Scientist: What surface of the target does this binder cover?

Colleague: A patch on a nucleotidyltransferase from Hyphomicrobiales, made of a helix bearing hydrophobic side chains, a neighbouring strand and the adjoining loops. The binder is an antibody Fv.

Scientist: Here is the target: MIDREEIILSLRRLQPRLRERGISRLAIFGSRARGNPRPDSDLDVLVDIKPETKFSLIDLVGISHIIGDELGLSANMFMRRSLEPGLANTIRPEIIEVFND

And the starting binder: VH: QVQLQQSGTELKKPGASVKISCKATGYTFSDEIMEWIKQRPGHGLEWIGEILFANGSTNYNENFKGKATFTANTSSNTVYMQLSSLTSEDSAVYYCARFEVESLIFYWGQGTLVTVSA VL: DIVMTQSQKFMSTSVGDRVSVTCKASQNVNNYLAWYQEKPGQSPKTLIYSATNRASGVPDRFTGSASGTDFTLTITNVQSEDLAEYFCQQFLELPYTFGGGTKLEIK

Co-folded model of the target and the binder:
């Protein structure tokens, strides 16, 4: 089972590809960030989009597939700008910043 | 076969709000994207915005920011669009359309007529 | 925003004829273009996806083609049930935009 440090390193290696696709900031949360995942747990990913990028949800799903292919995990993608306040409060203590431009 | 069922016709007064539902029946994936489109007679079709069904991520057309708000209820396979501060220019047929990522096909709901009159 | 122009607002044809509905994008949309059919009293239905591929259940007489930013929906052997309005839509870049529509009348 891929561990948290391997996930973070792999996501950092993807940074050039993700930036090219409009991602400015990436973090993880959820059980894999807390360090208590089940083998079938999704990877919860929180992203920020470059200013003025015309970033669609089709693009967001494309990012999930890039991450999924690299890690062998199902990636559950969230945009910070549309994160519901309740969820934002819940995940705040467990967020791990992977990269920030 | 996935079908979209929208809520029924709405008659509203200026200044009111309306909430339109769009329920997906059949198979759904976390990758399902729901689009919202406005059709006014003589004005063609306008894209309002989109919502990612599984987690509620959204994009809005700049022209509809502050007017339209999307939410989703994943347990009922339903997305909602609320239109606020209604005016006569909001009178239209509103469609939800599901984008299927694997096929690149849009599947349209039956439409919801909203009429705003004093 | 990408402007989608359908210069023919109305077209009239007869059963058995061949007709072409055109759509021009103001900039490159690659293959991120769809054609829709809206019959009277019905919601839009996808005819063509990815500019050239027929959606499931769409008859062979409907064909999509592309040349640069020019897109064409061709209907051969036109049938009376093809009475509809036809729209193109780009979905490469937000906001997604639609052509103004082409109403096809069958004599």
């Amino acid at each position: 089972m891929i561990d948290r440090e391997e996930i973070i390193l792999s996501l950092r290696r993807l940074q050039p590809r993700l930036r090219e696709r409009g991602i400015s900031r990436l973090a993880i949360f959820g059980s894999r960030a807390r360090g208590n995942p089940r083998p079938d747990s999704d990877l919860d990913v929180l992203v920020d989009i470059k200013p003025e990028t015309k970033f669609s949800l089709i693009d967001l799903v494309g990012i999930s597939h890039i991450i999924g292919d690299e890690l062998g995990l199902s990636a559950n993608m969230f945009m910070r700008r549309s994160l519901e306040p309740g969820l934002a409060n819940t995940i705040r203590p467990e967020i791990i910043e992977v990269f920030n431009d | 076969q996935v079908q979209l069922q929208q809520s029924g016709t709405e008659l509203k007064k200026p200044g009111a709000s309306v909430k339109i539902s769009c329920k997906a029946t059949g198979y759904t994936f976390s990758d399902e994207i729901m689009e919202w489109i406005k059709q006014r007679p003589g004005h063609g079709l306008e894209w309002i915005g989109e919502i990612l069904f599984a987690n509620g991520s959204t994009n809005y057309n700049e022209n509809f920011k502050g007017k339209a708000t999307f939410t989703a209820n994943t347990s009922s396979n339903t997305v909602y669009m609320q239109l606020s501060s209604l005016t006569s220019e909001d009178s239209a047929v509103y469609y939800c359309a599901r984008f299927e990522v694997e096929s690149l096909i849009f599947y349209w709901g039956q439409g919801t007529l909203v009429t705003v009159s004093a | 925003d990408i402007v989608m122009t359908q210069s023919q607002k109305f077209m009239s044809t007869s059963v058995g004829d061949r007709v072409s509905v055109t759509c021009k994008a103001s900039q490159n949309v690659n293959n991120y273009l769809a054609w829709y059919q809206e019959k009277p009293g019905q919601s839009p239905k996808t005819l063509i996806y990815s500019a050239t591929n027929r959606a499931s259940g769409v008859p062979d007489r409907f064909t999509g083609s592309a040349s640069g930013t020019d897109f064409t929906l061709t209907i051969t052997n036109v049938q009376s049930e093809d009475l509809a309005e036809y729209f193109c839509q780009q979905f490469l870049e937000l906001p997604y935009t639609f052509g103004g529509g082409t109403k096809l009348e069958i004599k």

Colleague: Numbering runs sequentially along each chain. Binder residues carry HC for the heavy chain or LC for the light chain, and all others are the target's. The structures and every change in binding are computed predictions, unconfirmed by measurement.

Scientist: Rate the first trial, HC E50I, as a change to binding.

Colleague: Very harmful, the prediction says. In CDR-H2, the glutamate lies against target L57 and hydrogen-bonds to its backbone. Isoleucine's side chain cannot make that bond and only grazes L57. The binder shifts, picking up contacts elsewhere but losing the bonds from HC N55 and HC N59 to the backbones of M77 and F55. The starting design remains the current lead.

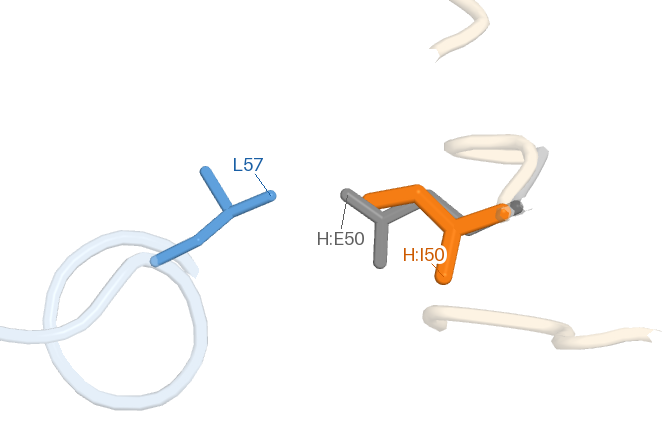
HC E50I beside target L57, with the old side chain gray, the new one orange and the target blue. In every panel, a dashed line is a polar contact in that particular model; the description keeps to bonds found in a majority of the models.

Scientist: Categorise HC N59Y: affinity-enhancing, affinity-reducing or affinity-neutral.

Colleague: Predicted to be strongly affinity-reducing. This CDR-H2 asparagine hydrogen-bonds to target R81 and the backbone of F55. Tyrosine may be too bulky to take over those bonds, but the variant has no reliable modelled placement, so its contacts are unknown.

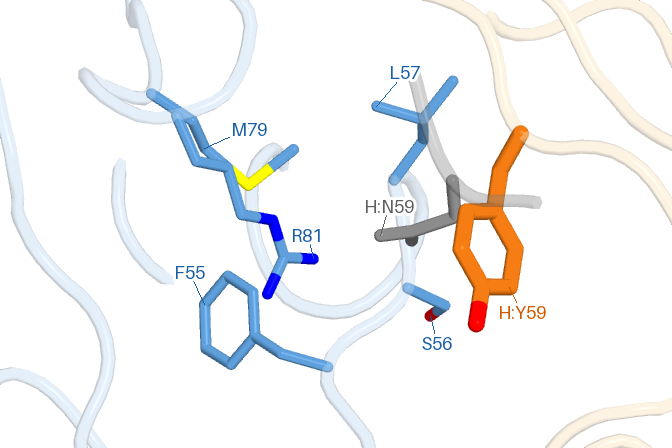
HC N59Y with target F55, S56, L57, M79 and R81.

Scientist: What's the binding outcome of LC F91W?

Colleague: No meaningful shift is expected. The CDR-L3 phenylalanine only brushes target I58, whereas the larger tryptophan rests against it, and HC I33 gains contact with V61. The added contact brings no evident benefit, so the swap is not kept.

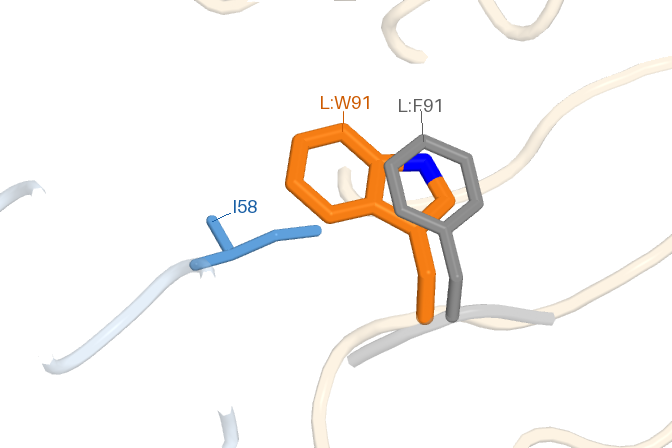
LC F91W beside target I58.

Scientist: How would you rate HC I33L?

Colleague: Most likely very harmful to binding, as modelled. Both side chains at this CDR-H1 position sit against target L57 and I58, and LC Y96 even gains contact with S56 and I58. The contacts don't explain the loss. Perhaps isoleucine's branching close to the backbone fits this spot better.

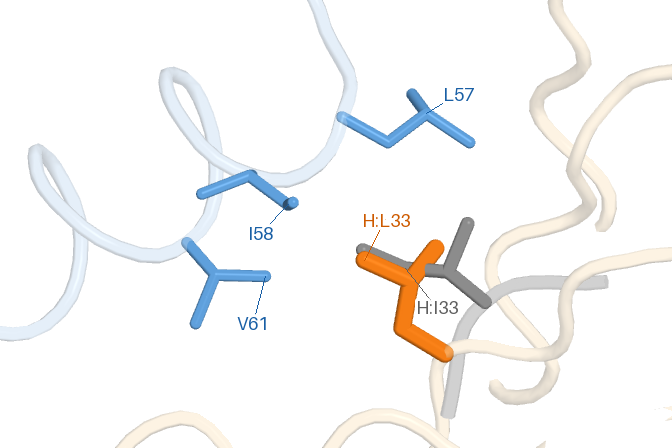
HC I33L with target L57, I58 and V61.

Scientist: Which category does LC Y96I fall into?

Colleague: Affinity-reducing, by the computation. The CDR-L3 tyrosine lightly touches target S56 and I58. Isoleucine meets L57 instead, and the binder adopts a different pose. That suggests the tyrosine helps orient the binder despite its light contact.

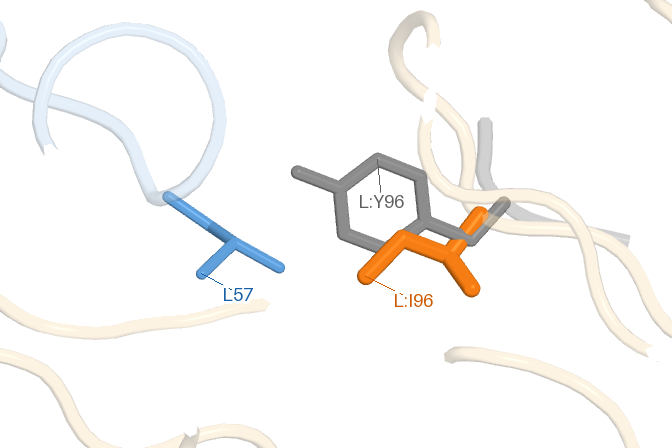
LC Y96I near target L57, with the old binder overlaid on the new pose.

Scientist: What does LC L94I do to binding?

Colleague: A predicted improvement. Leucine at this CDR-L3 position contacts target S56, while isoleucine lies along K54, F55 and S56. LC Y96 also settles against S56, though HC L52 loses L57. The different branching seems to follow the target loop more closely. This design becomes the current lead.

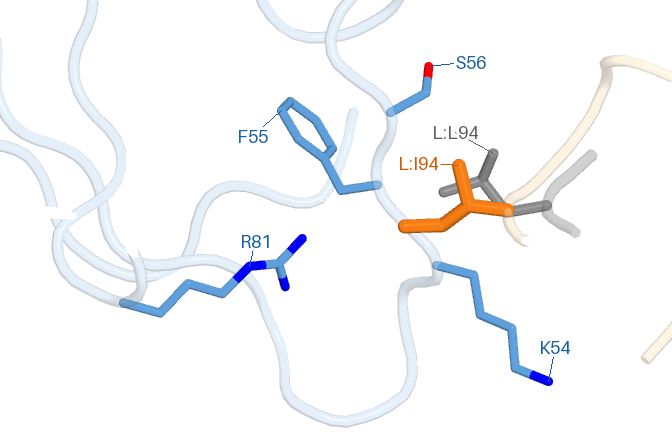
LC L94I with target K54, F55, S56 and R81.

Scientist: Rate HC E50L against that lead.

Colleague: Very harmful to predicted binding. Leucine keeps the glutamate's contact with target L57 but not its backbone hydrogen bond. The binder slides, and despite new contacts with H65, K54 and S56, HC N55 loses its bonds to N76 and M77, and HC D31 leaves V61. As with isoleucine, a nonpolar side chain apparently cannot replace the polar anchor.

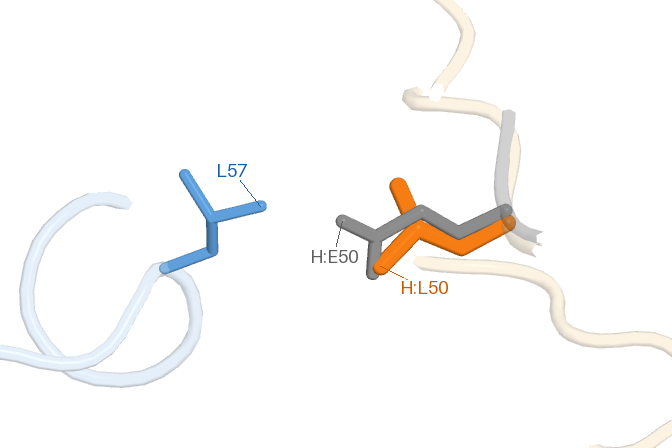
HC E50L near target L57, with the old binder overlaid on the new pose.

Scientist: Does HC V101A enhance affinity, reduce it or leave it alone?

Colleague: It is computed to be affinity-neutral. The CDR-H3 valine rests on target V61, while alanine only skims V61 and H65. LC Y96 gains contact with I58, which may compensate, or the valine's contact may simply contribute little. The current lead keeps valine.

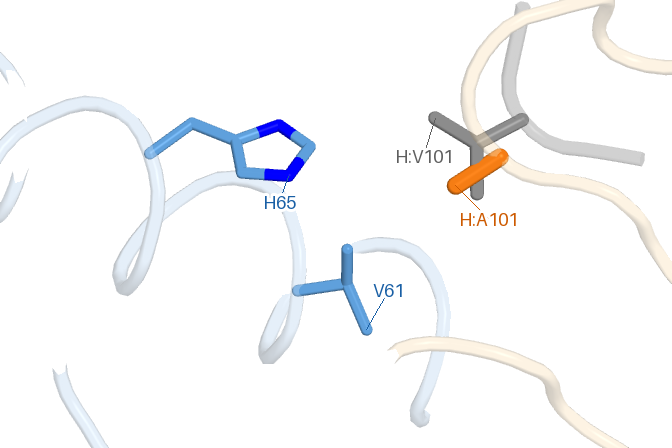
HC V101A with target V61 and H65.

Scientist: And the binding outcome of LC E93A?

Colleague: An expected reduction. The CDR-L3 glutamate lies against target K54, which alanine scarcely reaches. A longer, negatively charged side chain plausibly suits the positive lysine, and alanine gives up both reach and charge.

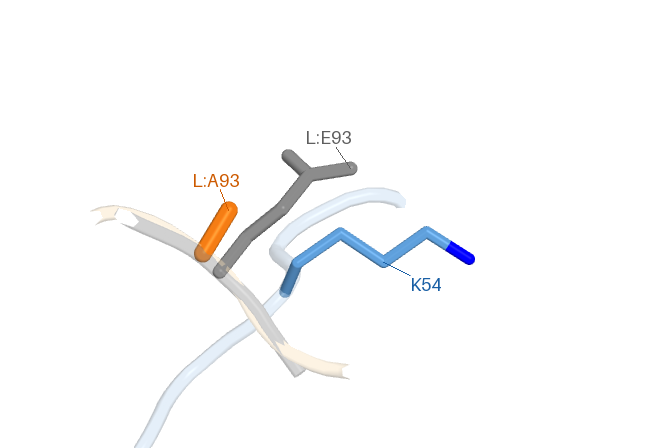
LC E93A beside target K54.

Scientist: How does HC V101L rate?

Colleague: Very harmful, going by the prediction. Valine's contact with target V61 gives way to leucine's with L60 and M77, and the binder moves. Since alanine is tolerated, I infer that this position can lose bulk but cannot fit a longer side chain without disturbing the pose.

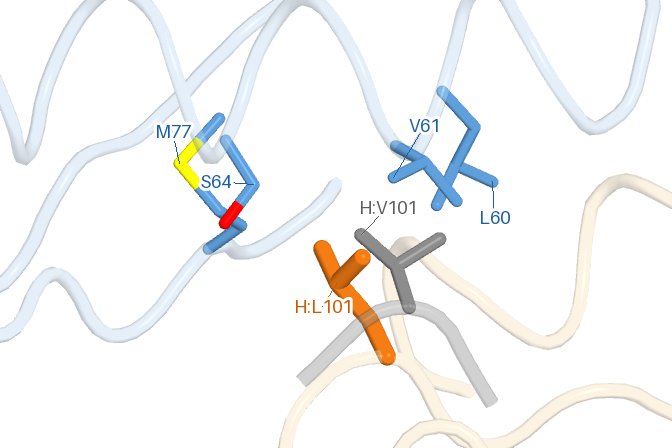
HC V101L with target L60, V61, S64 and M77, the old binder overlaid on the new pose.

Scientist: Categorise HC E50R for me.

Colleague: Strongly affinity-reducing, in the model. Glutamate can accept a hydrogen bond from the backbone of target L57, whereas arginine is a longer, positively charged donor. No dependable pose emerges, so I can't describe new contacts. Still, isoleucine, leucine and arginine all remove the acceptor, which may be their shared problem.

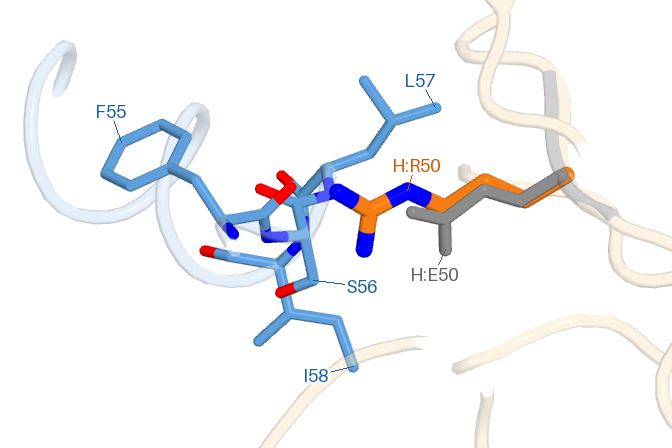
HC E50R laid onto the earlier design's pose, with target F55, S56, L57 and I58.

Scientist: What happens to binding with LC Y96P?

Colleague: A large predicted reduction. In the current lead, the tyrosine sits against target S56 and hydrogen-bonds to it. Proline does neither, just glancing off L57, and the binder sits differently. Besides removing the aromatic ring and hydroxyl, proline restricts the backbone and may reshape CDR-L3.

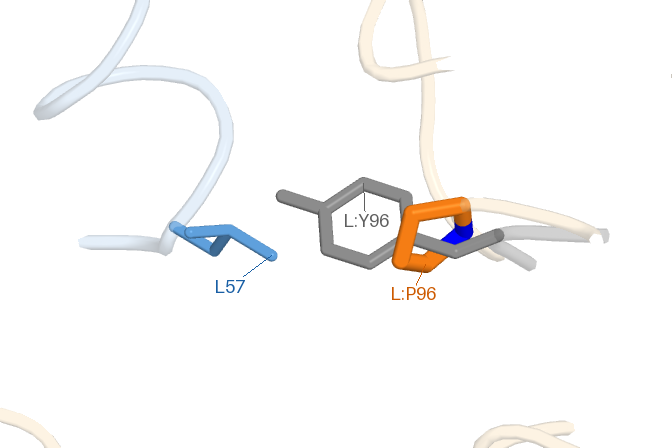
LC Y96P near target L57, with the old binder overlaid on the new pose.

Scientist: Rate LC F91V as a change to binding.

Colleague: Beneficial, the computation suggests. Phenylalanine hardly reaches target I58, and valine makes no persistent target contact. Elsewhere, HC V101 and HC L104 close onto I58 and HC L52 regains L57, while LC Y96 eases away from S56. The smaller residue may let the heavy chain settle against the helix, which tryptophan would not. The swap joins LC L94I in the current lead.

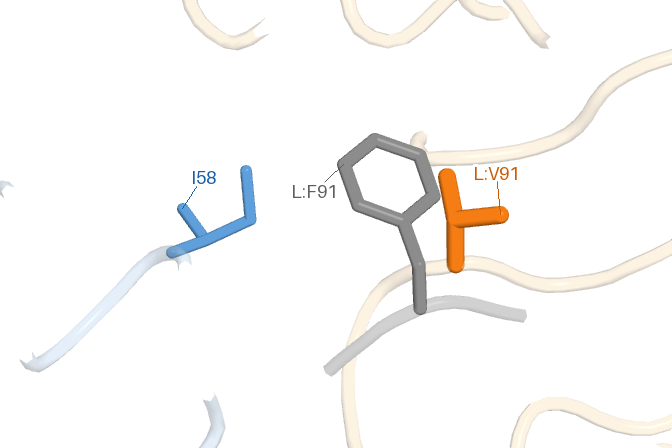
LC F91V with target I58.

Scientist: How would you categorise LC Y96F?

Colleague: Affinity-reducing, as predicted. The tyrosine now only brushes target S56 and I58, and phenylalanine sits more firmly against S56, so contacts alone don't account for it. The swap removes just the hydroxyl, also absent from isoleucine and proline, which hints that this group matters.

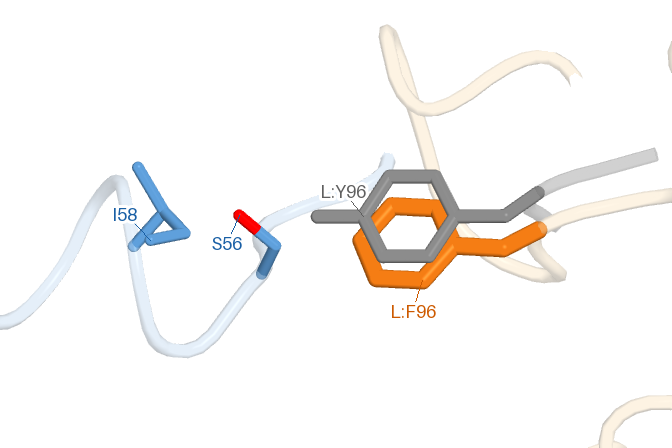
LC Y96F with target S56 and I58.

Scientist: What's the binding outcome of HC T58I?

Colleague: No meaningful shift in the model. This CDR-H2 residue hydrogen-bonds to target S82 through its own backbone both before and after, which probably explains why the side chain makes little difference. Threonine stays.

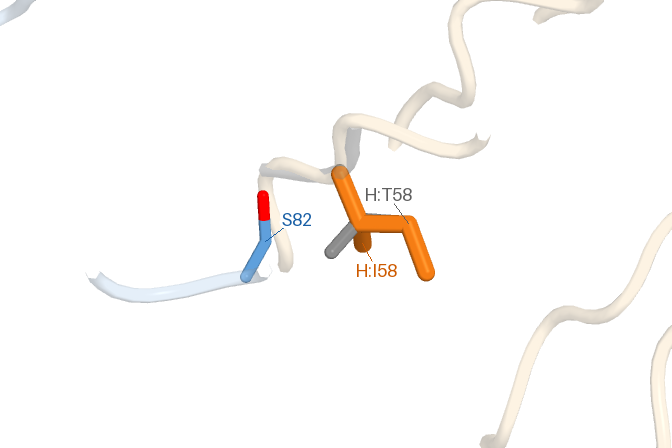
HC T58I beside target S82.

Scientist: How do you rate HC S57Q?

Colleague: Beneficial for predicted binding. The short CDR-H2 serine only skims target L57, L60, M77, F78, M79 and S82. Glutamine rests against L60 and F78 and hydrogen-bonds to S82 and the backbone of M79. Its length seems to bridge the gap, bringing an amide to the strand's backbone. The swap is carried forward.

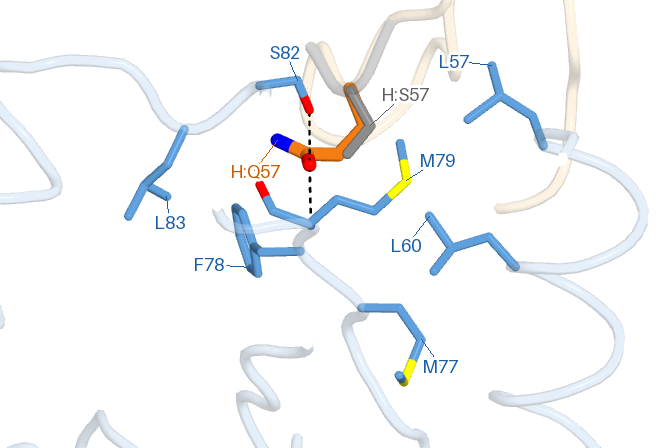
HC S57Q with target L57, L60, M77, F78, M79, S82 and L83.

Scientist: Which design comes out best overall?

Colleague: The one combining LC L94I, LC F91V and HC S57Q. It is predicted to bind far better than the starting design, and its interface is modelled with confidence.

Its sequence is: VH: QVQLQQSGTELKKPGASVKISCKATGYTFSDEIMEWIKQRPGHGLEWIGEILFANGQTNYNENFKGKATFTANTSSNTVYMQLSSLTSEDSAVYYCARFEVESLIFYWGQGTLVTVSA VL: DIVMTQSQKFMSTSVGDRVSVTCKASQNVNNYLAWYQEKPGQSPKTLIYSATNRASGVPDRFTGSASGTDFTLTITNVQSEDLAEYFCQQVLEIPYTFGGGTKLEIK

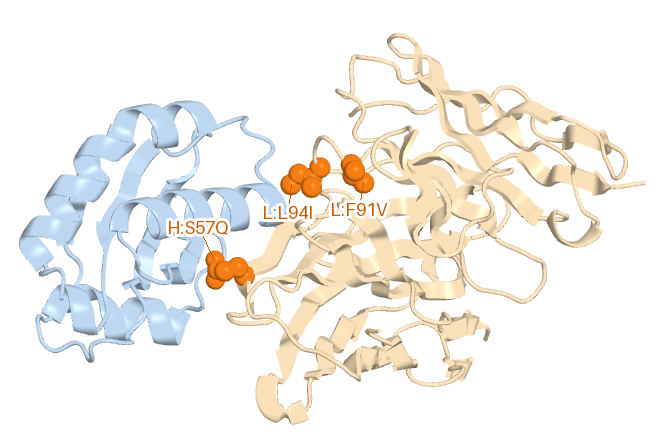
The whole final complex, with the target pale blue, the binder pale orange and the side chains that differ from the start as orange spheres.

Scientist: So what does this target want from a binder?

Colleague: The predictions favor hydrophobic cover for the helix, held in place by hydrogen bonds to the target's backbone. Target L57, I58 and V61 are covered by HC I33, HC L52, HC F99, HC V101 and HC L104. Shape matters there: isoleucine at HC 33, something small at HC 101, and valine rather than an aromatic ring at LC 91.

For polar anchors, they favor HC E50 at the L57 backbone, HC N59 at F55 and R81, and the long amide of HC Q57 at M79 and S82. HC N55 also bonds to the strand, though no trial tests it. Along the loop from K54 to S56, they favor acidic LC E93, branched LC I94 and tyrosine at LC 96.

They argue against trading those anchors for nonpolar or bulky side chains, reversing the charge at HC 50, trimming LC E93, or putting leucine at HC 33 or HC 101. Extra contact alone is a poor guide, especially when it pulls the binder out of position.